# A nanobody interface with a HigA family antidote protein

The target is a HigA family addiction module antidote protein from an unclassified member of the Acidobacteriota, and the sequence used may represent only one domain of it. The binder is a nanobody (VHH) of 122 residues. All structures and binding outcomes described here come from computation, not from measurement.

Target sequence: MAKAVTDPIHPGEILLEEFLKTYTPPVSQTDAADRLGWTFVRLNQFVNGKRAVTAANAIALGELTGTSPEFWMNLQVRHDLRMAQRNRERRGVPKVRSLVKKRPAPAQVVR

Starting nanobody sequence: QVQLQESGGGLVQAGGSLRLSCAASGNISGIKSMGWYRQAPGKEREFVASISRRGITDYADSVKGRFTISRDNAKNTVYLQMNSLKPEDTAVYYCAVSKRPLTHYEPEDAYWGQGTQVTVSS

Predicted structure:
Amino acid sequence: MAKAVTDPIHPGEILLEEFLKTYTPPVSQTDAADRLGWTFVRLNQFVNGKRAVTAANAIALGELTGTSPEFWMNLQVRHDLRMAQRNRERRGVPKVRSLVKKRPAPAQVVR
Amino acid sequence: QVQLQESGGGLVQAGGSLRLSCAASGNISGIKSMGWYRQAPGKEREFVASISRRGITDYADSVKGRFTISRDNAKNTVYLQMNSLKPEDTAVYYCAVSKRPLTHYEPEDAYWGQGTQVTVSS
């Protein structure tokens, strides 16, 4: 199923669209799953945004693609934070009252 | 095709900082990833850092915590802030841009700058 138009791009879409499809020849999902030691269904669920990056699979994805595990974990963090932020805005969740005080810097406008 | 103008290299003492810049121009539609590789004398060219158009970064283990990559999409410019420099960072630094993600392996399809020397003295 397609993601909502406003949803951030899932890491699985990055794997499919930016890595697998851009090789010459393109790498099939079957081949990628075989290399990862995953079933085709597991990989397909990942590229369709139905499975998350975890620490363990981030290591495997990094080995597969020549990237750091942090690359994949950061993609997941960015996706999840953007989803959560949009959901808070849509629901009108009140801002949490901070423990920290911010002292505004004096604004200086020279005319 | 694609022109890359690098700047910011030089000589610096260990513990110091430098900021590299690389501006891309020409036929740059379709460029998704920008980054830096480096080559020390007698060594293979190695990955340093990359950043996607969406701001997703990757770093070599040897520079994590010391180097920060950023980009200005309006200027098609990538920056590498290099802090806490060590003599081992001495190398020619090459800007690279690509339609594919830049990886820890040398890309086959990247456009390359001419390189800028960074020398870190003891």

The site on the target includes the helical residues Ile14, Glu18, Phe19, Thr22, Thr65, Glu70, Phe71, Leu75 and Arg78, together with the loop residues Ile9, Tyr23, Gly66, Thr67 and Ser68. The starting nanobody meets it through CDR2 and CDR3, while its framework residue Lys64 forms a salt bridge with the target's Glu70.

Residues are numbered sequentially along each chain, without an antibody numbering scheme. Every substitution is in the nanobody, and each mutant is compared with the parent sequence, meaning the best design up to that point.

## The target loop from Gly66 to Ser68

The first mutant combines T103L and Y105L in CDR3, and is predicted to perform far worse against the target than the parent sequence. The nanobody's Thr103 and Tyr105 both rest against the target's Gly66, but with leucine at both positions no reliable binding pose emerges. Glycine has no side chain, so its exposed backbone may suit a small residue or a flat ring better than a branched aliphatic group. The two substitutions cannot be judged separately.

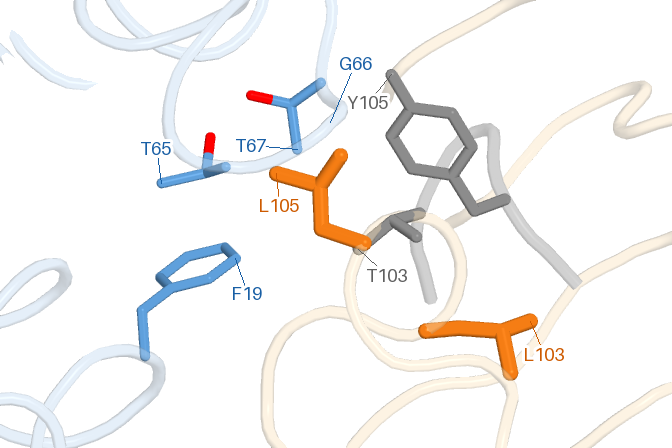
T103L and Y105L are superimposed on the parent's pose near target residues Phe19, Thr65, Gly66 and Thr67, with old side chains in gray, new ones in orange and the target's residues in blue. Dashes in these pictures mark polar contacts in a single prediction; the text counts only contacts that most of the models share.

Calculations indicate that H104P strongly disfavors complex formation. His104 of CDR3 lies along the target's Gly66, Thr67 and Ser68 and makes a main-chain hydrogen bond with the backbone of Gly66, whereas the proline mutant cannot be placed with confidence. Proline lacks an amide hydrogen and restricts the backbone, and either property could disrupt this pairing.

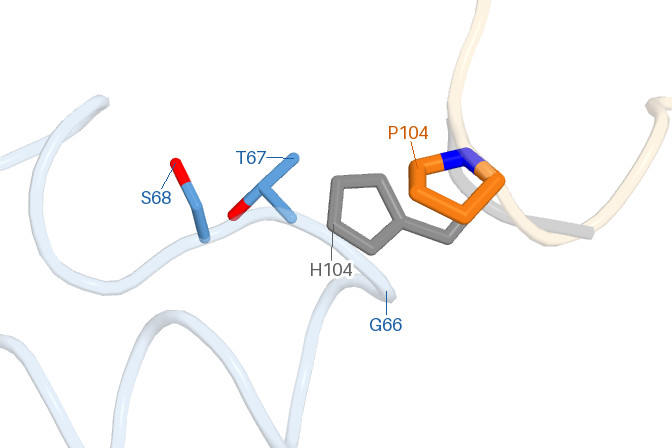
H104P is shown beside the target's Gly66, Thr67 and Ser68.

With D58N in CDR2, the nanobody's predicted hold on the target loosens greatly. Asp58 hydrogen-bonds to both the backbone and the side chain of the target's Ser68 and touches Phe71. Asparagine is almost the same size, yet it yields no convincing complex. The likely requirement is the carboxylate, whose oxygens both accept hydrogen bonds; the amide removes the charge and turns one acceptor into a donor.

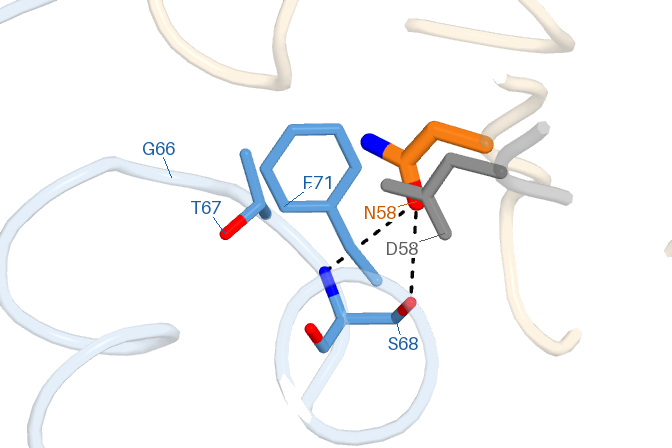
D58N is shown with the target's Gly66, Thr67, Ser68 and Phe71.

The mutant carrying H104Q and Y105H is predicted to perform better than the parent sequence. Gln104 preserves the main-chain bond to the target's Gly66, although it no longer reaches Thr67 and Ser68, and His105 lies against Gly66 as the tyrosine did. The nanobody's unchanged Thr103 gains contact with the target's Phe19 and Thr67, suggesting that CDR3 settles more closely into the site. Neither substitution can take the credit alone, and both are carried forward in the new parent sequence.

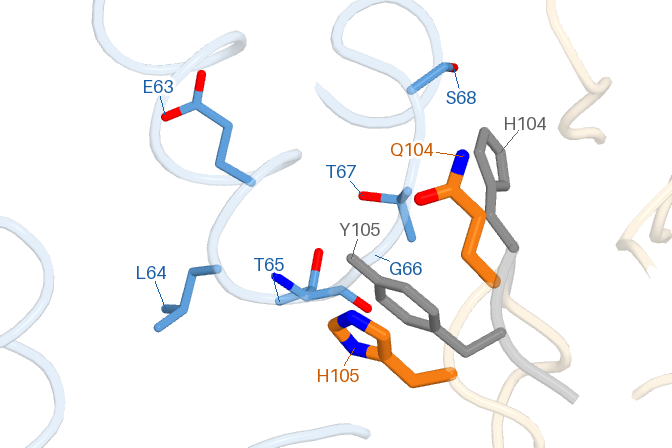
H104Q and Y105H are shown along the target segment from Glu63 to Ser68.

In the calculations, H105V strongly disfavors complex formation. The nanobody's His105 leans on the target's Gly66, and replacing it with valine leaves no dependable pose. A short side chain that branches next to the backbone probably cannot cover the target's peptide surface as a planar ring does.

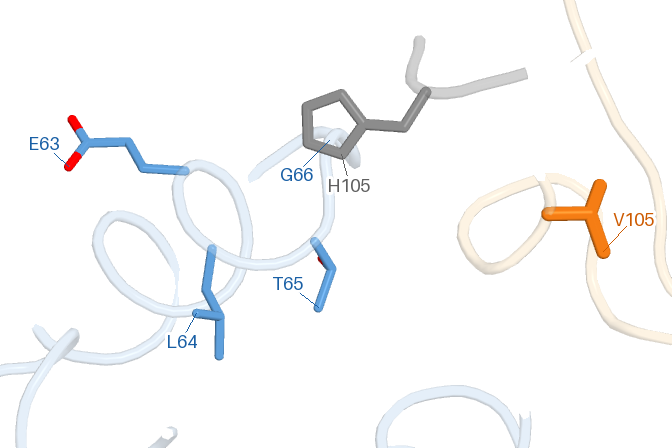
H105V is overlaid on the parent's pose beside the target's Glu63, Leu64, Thr65 and Gly66.

## CDR2 and CDR3 across the helices and loop

With I56V in CDR2, the modelled hold on the target loosens. Ile56 packs against the target's Phe71, Leu75 and Arg78; valine, one carbon smaller, retains the first two but falls short of Arg78. Elsewhere, the nanobody's Arg100 loses its hydrogen bond to the target's Thr22. This largely hydrophobic patch appears to need more side chain than valine supplies.

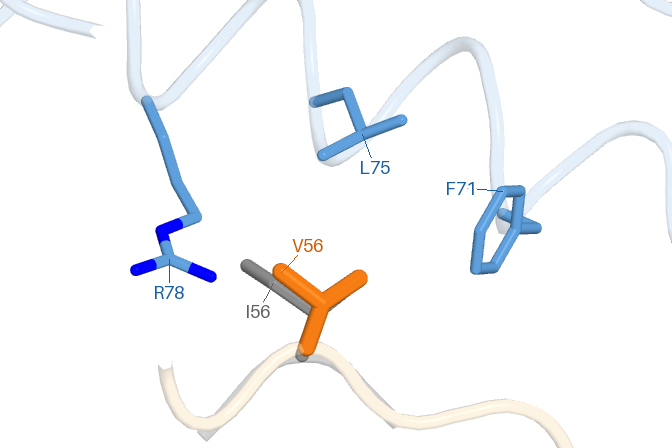
I56V is shown facing the target's Phe71, Leu75 and Arg78.

Against the target, the R100K mutant is expected to perform worse than the parent sequence. Arg100 of CDR3 hydrogen-bonds to the side chain of the target's Thr22 and packs against Thr22 and Tyr23. Lysine still touches Thr22, but bonds to its backbone instead and loses Tyr23, while the nanobody's Thr103 parts from the target's Phe19 and Thr67. Because the positive charge is conserved, the broad, flat guanidinium group of arginine is probably what matters.

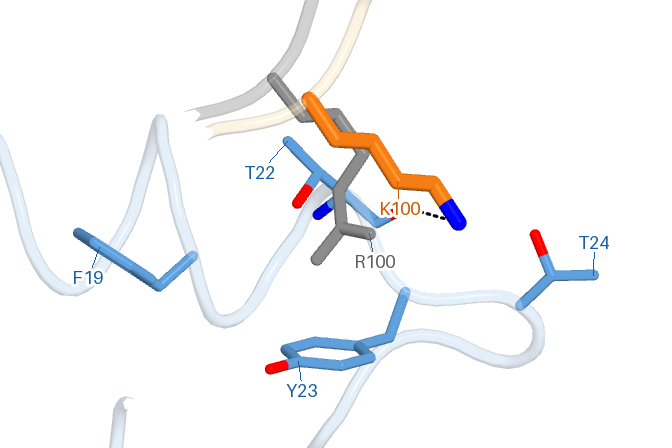
R100K is shown near the target's Phe19, Thr22, Tyr23 and Thr24.

Calculations indicate that Q104G and H105G together strongly disfavor complex formation. Both original CDR3 residues contact the target's Gly66, but the double glycine mutant has no well-defined position on the target. Glycine could in principle still make the main-chain bond. The loss of both side chains, combined with a more flexible loop, plausibly leaves too little to keep that bond in place.

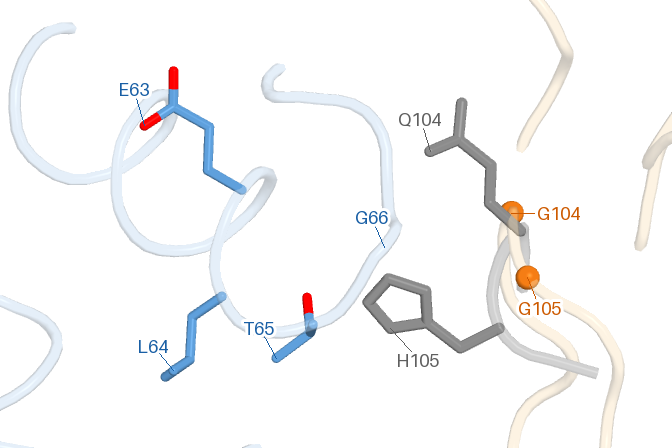
Q104G and H105G are superimposed on the parent's pose next to the target's Glu63, Leu64, Thr65 and Gly66.

With D58Y, the predicted hold on the target weakens sharply. The hydrogen bonds from the nanobody's Asp58 to the target's Ser68, and its packing against Ser68 and Phe71, give way to a complex that cannot be modelled reliably. An aromatic ring might seem a good partner for Phe71, but tyrosine is bulky and cannot present acceptors where aspartate does. Together with D58N, this points to a need for a compact carboxylate.

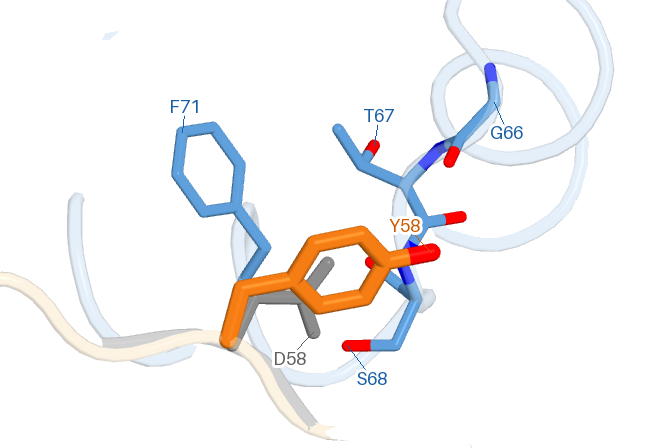
D58Y is overlaid on the parent's pose with the target's Gly66, Thr67, Ser68 and Phe71.

The R54K mutant is predicted to perform on a par with the parent sequence, which is retained. Arg54 of CDR2 touches the target's Ile9, forms a salt bridge with Glu18 and makes a hydrogen bond through its own backbone to Arg78. Lysine keeps the Ile9 contact and the backbone bond but gives up the salt bridge. That ion pair therefore seems to contribute little, perhaps because water competes for the charged groups.

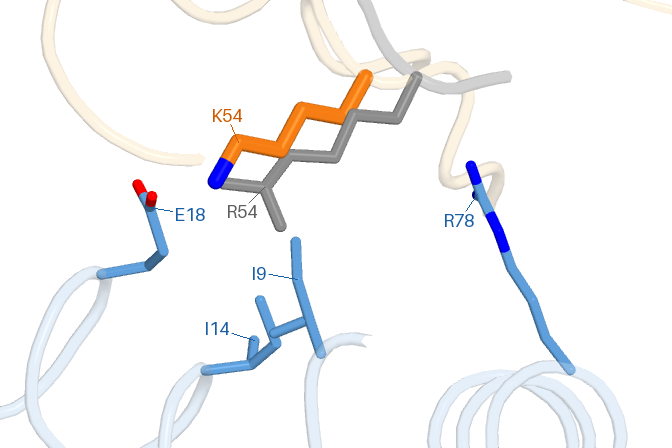
R54K is shown among the target's Ile9, Ile14, Glu18 and Arg78.

## CDR3 between Phe19 and Gly66 of the target

Calculations indicate that the combination of H105Y and E106V disfavors complex formation. The restored tyrosine reaches the target's Thr65 as well as the Gly66 that histidine touched, and the nanobody's position 106 makes no persistent contact as either glutamate or valine. The contacts do not explain the decline, which could stem from either substitution.

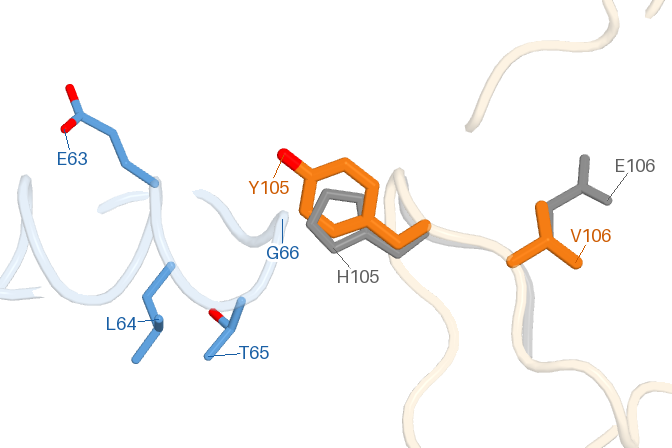
H105Y and E106V are shown near the target's Glu63, Leu64, Thr65 and Gly66.

With R100Q, the computed hold on the target loosens. Glutamine makes a hydrogen bond to the backbone of the target's Thr22, but lacks arginine's bond to the Thr22 side chain and its packing against Thr22 and Tyr23. The nanobody's Thr103 again loses the target's Phe19. As with lysine, a bond to the backbone does not appear to replace the reach and surface of arginine.

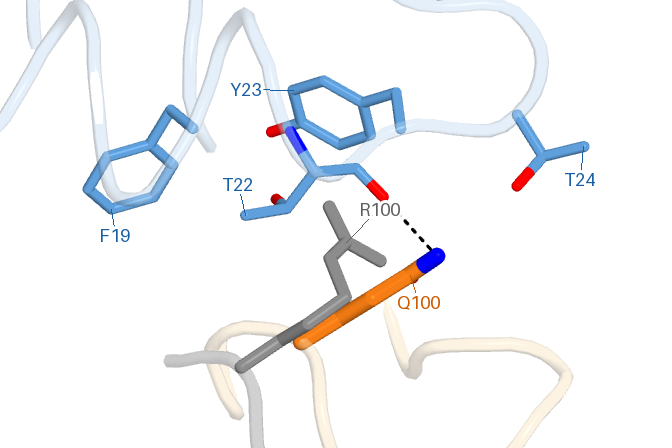
R100Q is shown beside the target's Phe19, Thr22, Tyr23 and Thr24.

The H105E mutant is predicted to perform far worse than the parent sequence. Whereas the nanobody's His105 sits against the target's Gly66, glutamate forms no lasting contact with the target. A flexible, negatively charged side chain is probably better solvated in water than laid on a stretch of backbone, consistent with a preference for a ring here.

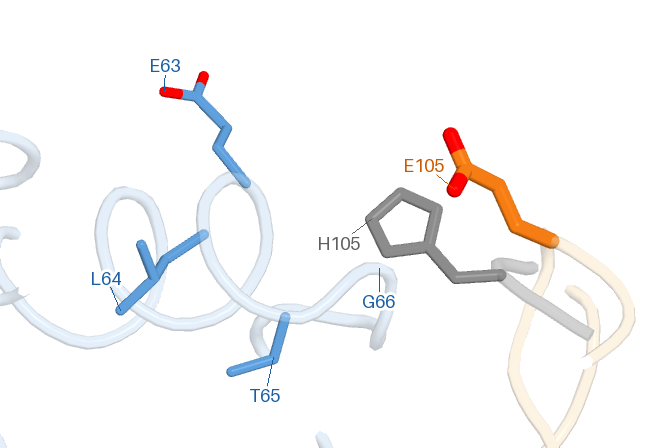
H105E is shown next to the target's Glu63, Leu64, Thr65 and Gly66.

According to the calculations, P101E strongly disfavors complex formation. Pro101 of CDR3 packs against the target's Glu18 and Phe19, and the glutamate mutant finds no trustworthy pose. The substitution would put a negative charge beside another carboxylate and against a nonpolar ring, a likely mismatch on both counts.

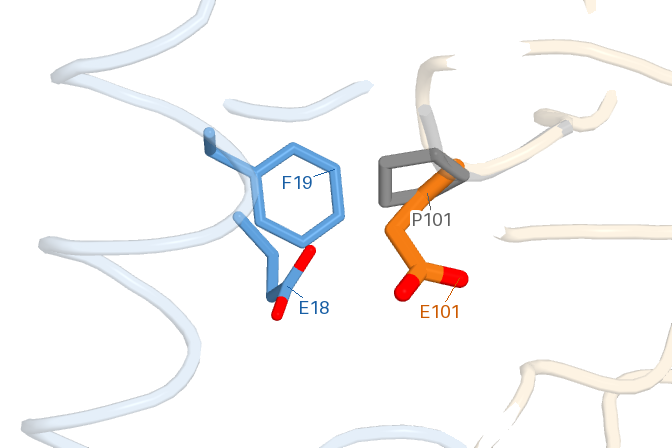
P101E is shown with the target's Glu18 and Phe19.

With D58Y and P101R together, the predicted hold on the target loosens greatly. The parent's Asp58 engages the target's Ser68 and Phe71, and its Pro101 meets Glu18 and Phe19, but the mutant gives no credible complex. Since D58Y alone has the same effect, this result does not reveal whether arginine is tolerated at position 101.

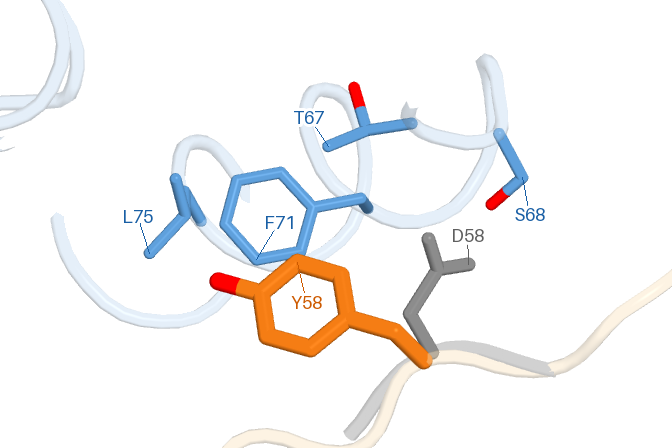
D58Y is superimposed on the parent's pose near the target's Thr67, Ser68, Phe71 and Leu75.

Against the target, the P101I mutant is predicted to perform better than the parent sequence. Isoleucine contacts the same target residues as proline, Glu18 and Phe19, so the gain does not come from a new partner. A larger hydrophobic side chain may cover the phenyl ring more fully, and the contrast with glutamate supports a nonpolar preference. P101I becomes part of the parent sequence.

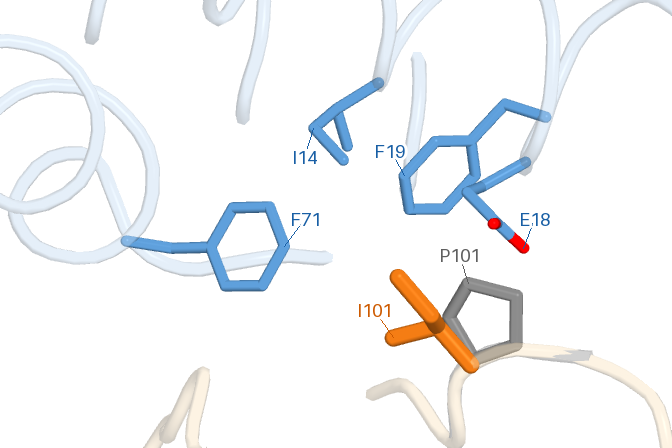
P101I is shown with the target's Ile14, Glu18, Phe19 and Phe71.

## CDR2 beside Phe71, Leu75 and Arg78 of the target

Calculations indicate that I56M favors complex formation. In the current parent sequence, Ile56 packs against the target's Phe71 and Leu75; methionine keeps both and extends to Ile14. Given the decline with the shorter valine, a long, flexible, nonpolar side chain seems to fill this patch best. I56M is carried forward.

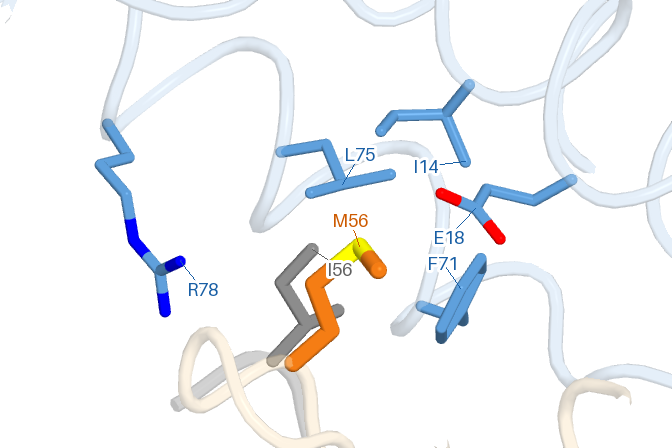
I56M is shown among the target's Ile14, Glu18, Phe71, Leu75 and Arg78.

With G55L, the predicted hold on the target is essentially unchanged. Gly55 of CDR2 only grazes the target's Arg78, while the leucine mutant makes a hydrogen bond to it through the nanobody's backbone. The added side chain finds no packing partner, which may be why it brings no clear benefit. The parent sequence keeps its glycine.

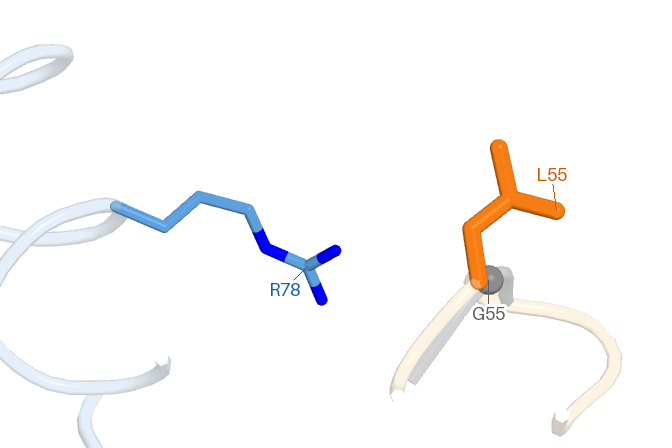
G55L is shown next to the target's Arg78.

## The resulting complex

The best design overall carries I56M, P101I, H104Q and Y105H. It is predicted to bind far better than the starting nanobody, and its interface is modelled with confidence.

Final nanobody sequence: QVQLQESGGGLVQAGGSLRLSCAASGNISGIKSMGWYRQAPGKEREFVASISRRGMTDYADSVKGRFTISRDNAKNTVYLQMNSLKPEDTAVYYCAVSKRILTQHEPEDAYWGQGTQVTVSS

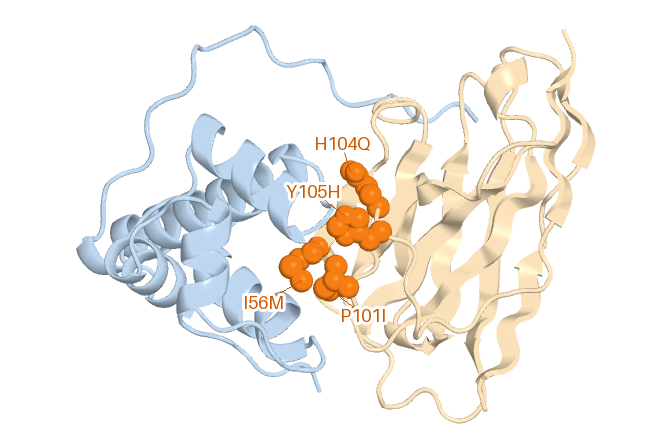
The whole final complex is shown with the target in pale blue, the nanobody in pale orange and the side chains that differ from the starting design as orange spheres.

## What the target asks of a binder

At the target's Gly66–Ser68 loop, the predictions favor precise polar contacts. The binder needs aspartate at position 58 to bond with Ser68, and a backbone at position 104 that can pair with Gly66, as it does with glutamine or histidine. Position 105 appears to need a flat ring against Gly66, with histidine alongside Gln104 the best combination tested. Thr103 lies against the same loop, although it is never varied alone.

On the helices, the predictions favor nonpolar side chains with enough reach: methionine at binder position 56 against the target's Ile14, Phe71 and Leu75, and isoleucine at 101 against Phe19. Arginine is preferred at 100, beside the target's Thr22. Binder positions 54 and 55 are more permissive, accepting lysine and leucine respectively. The final model also has salt bridges from the nanobody's Lys32 and Lys64 to the target's Glu18 and Glu70, respectively, but their importance is untested.

The predictions argue against asparagine or tyrosine at binder position 58, proline at 104, valine at 56 or 105, glutamate at 101 or 105, and lysine or glutamine at 100. They also disfavor paired leucines at 103 and 105 and paired glycines at 104 and 105.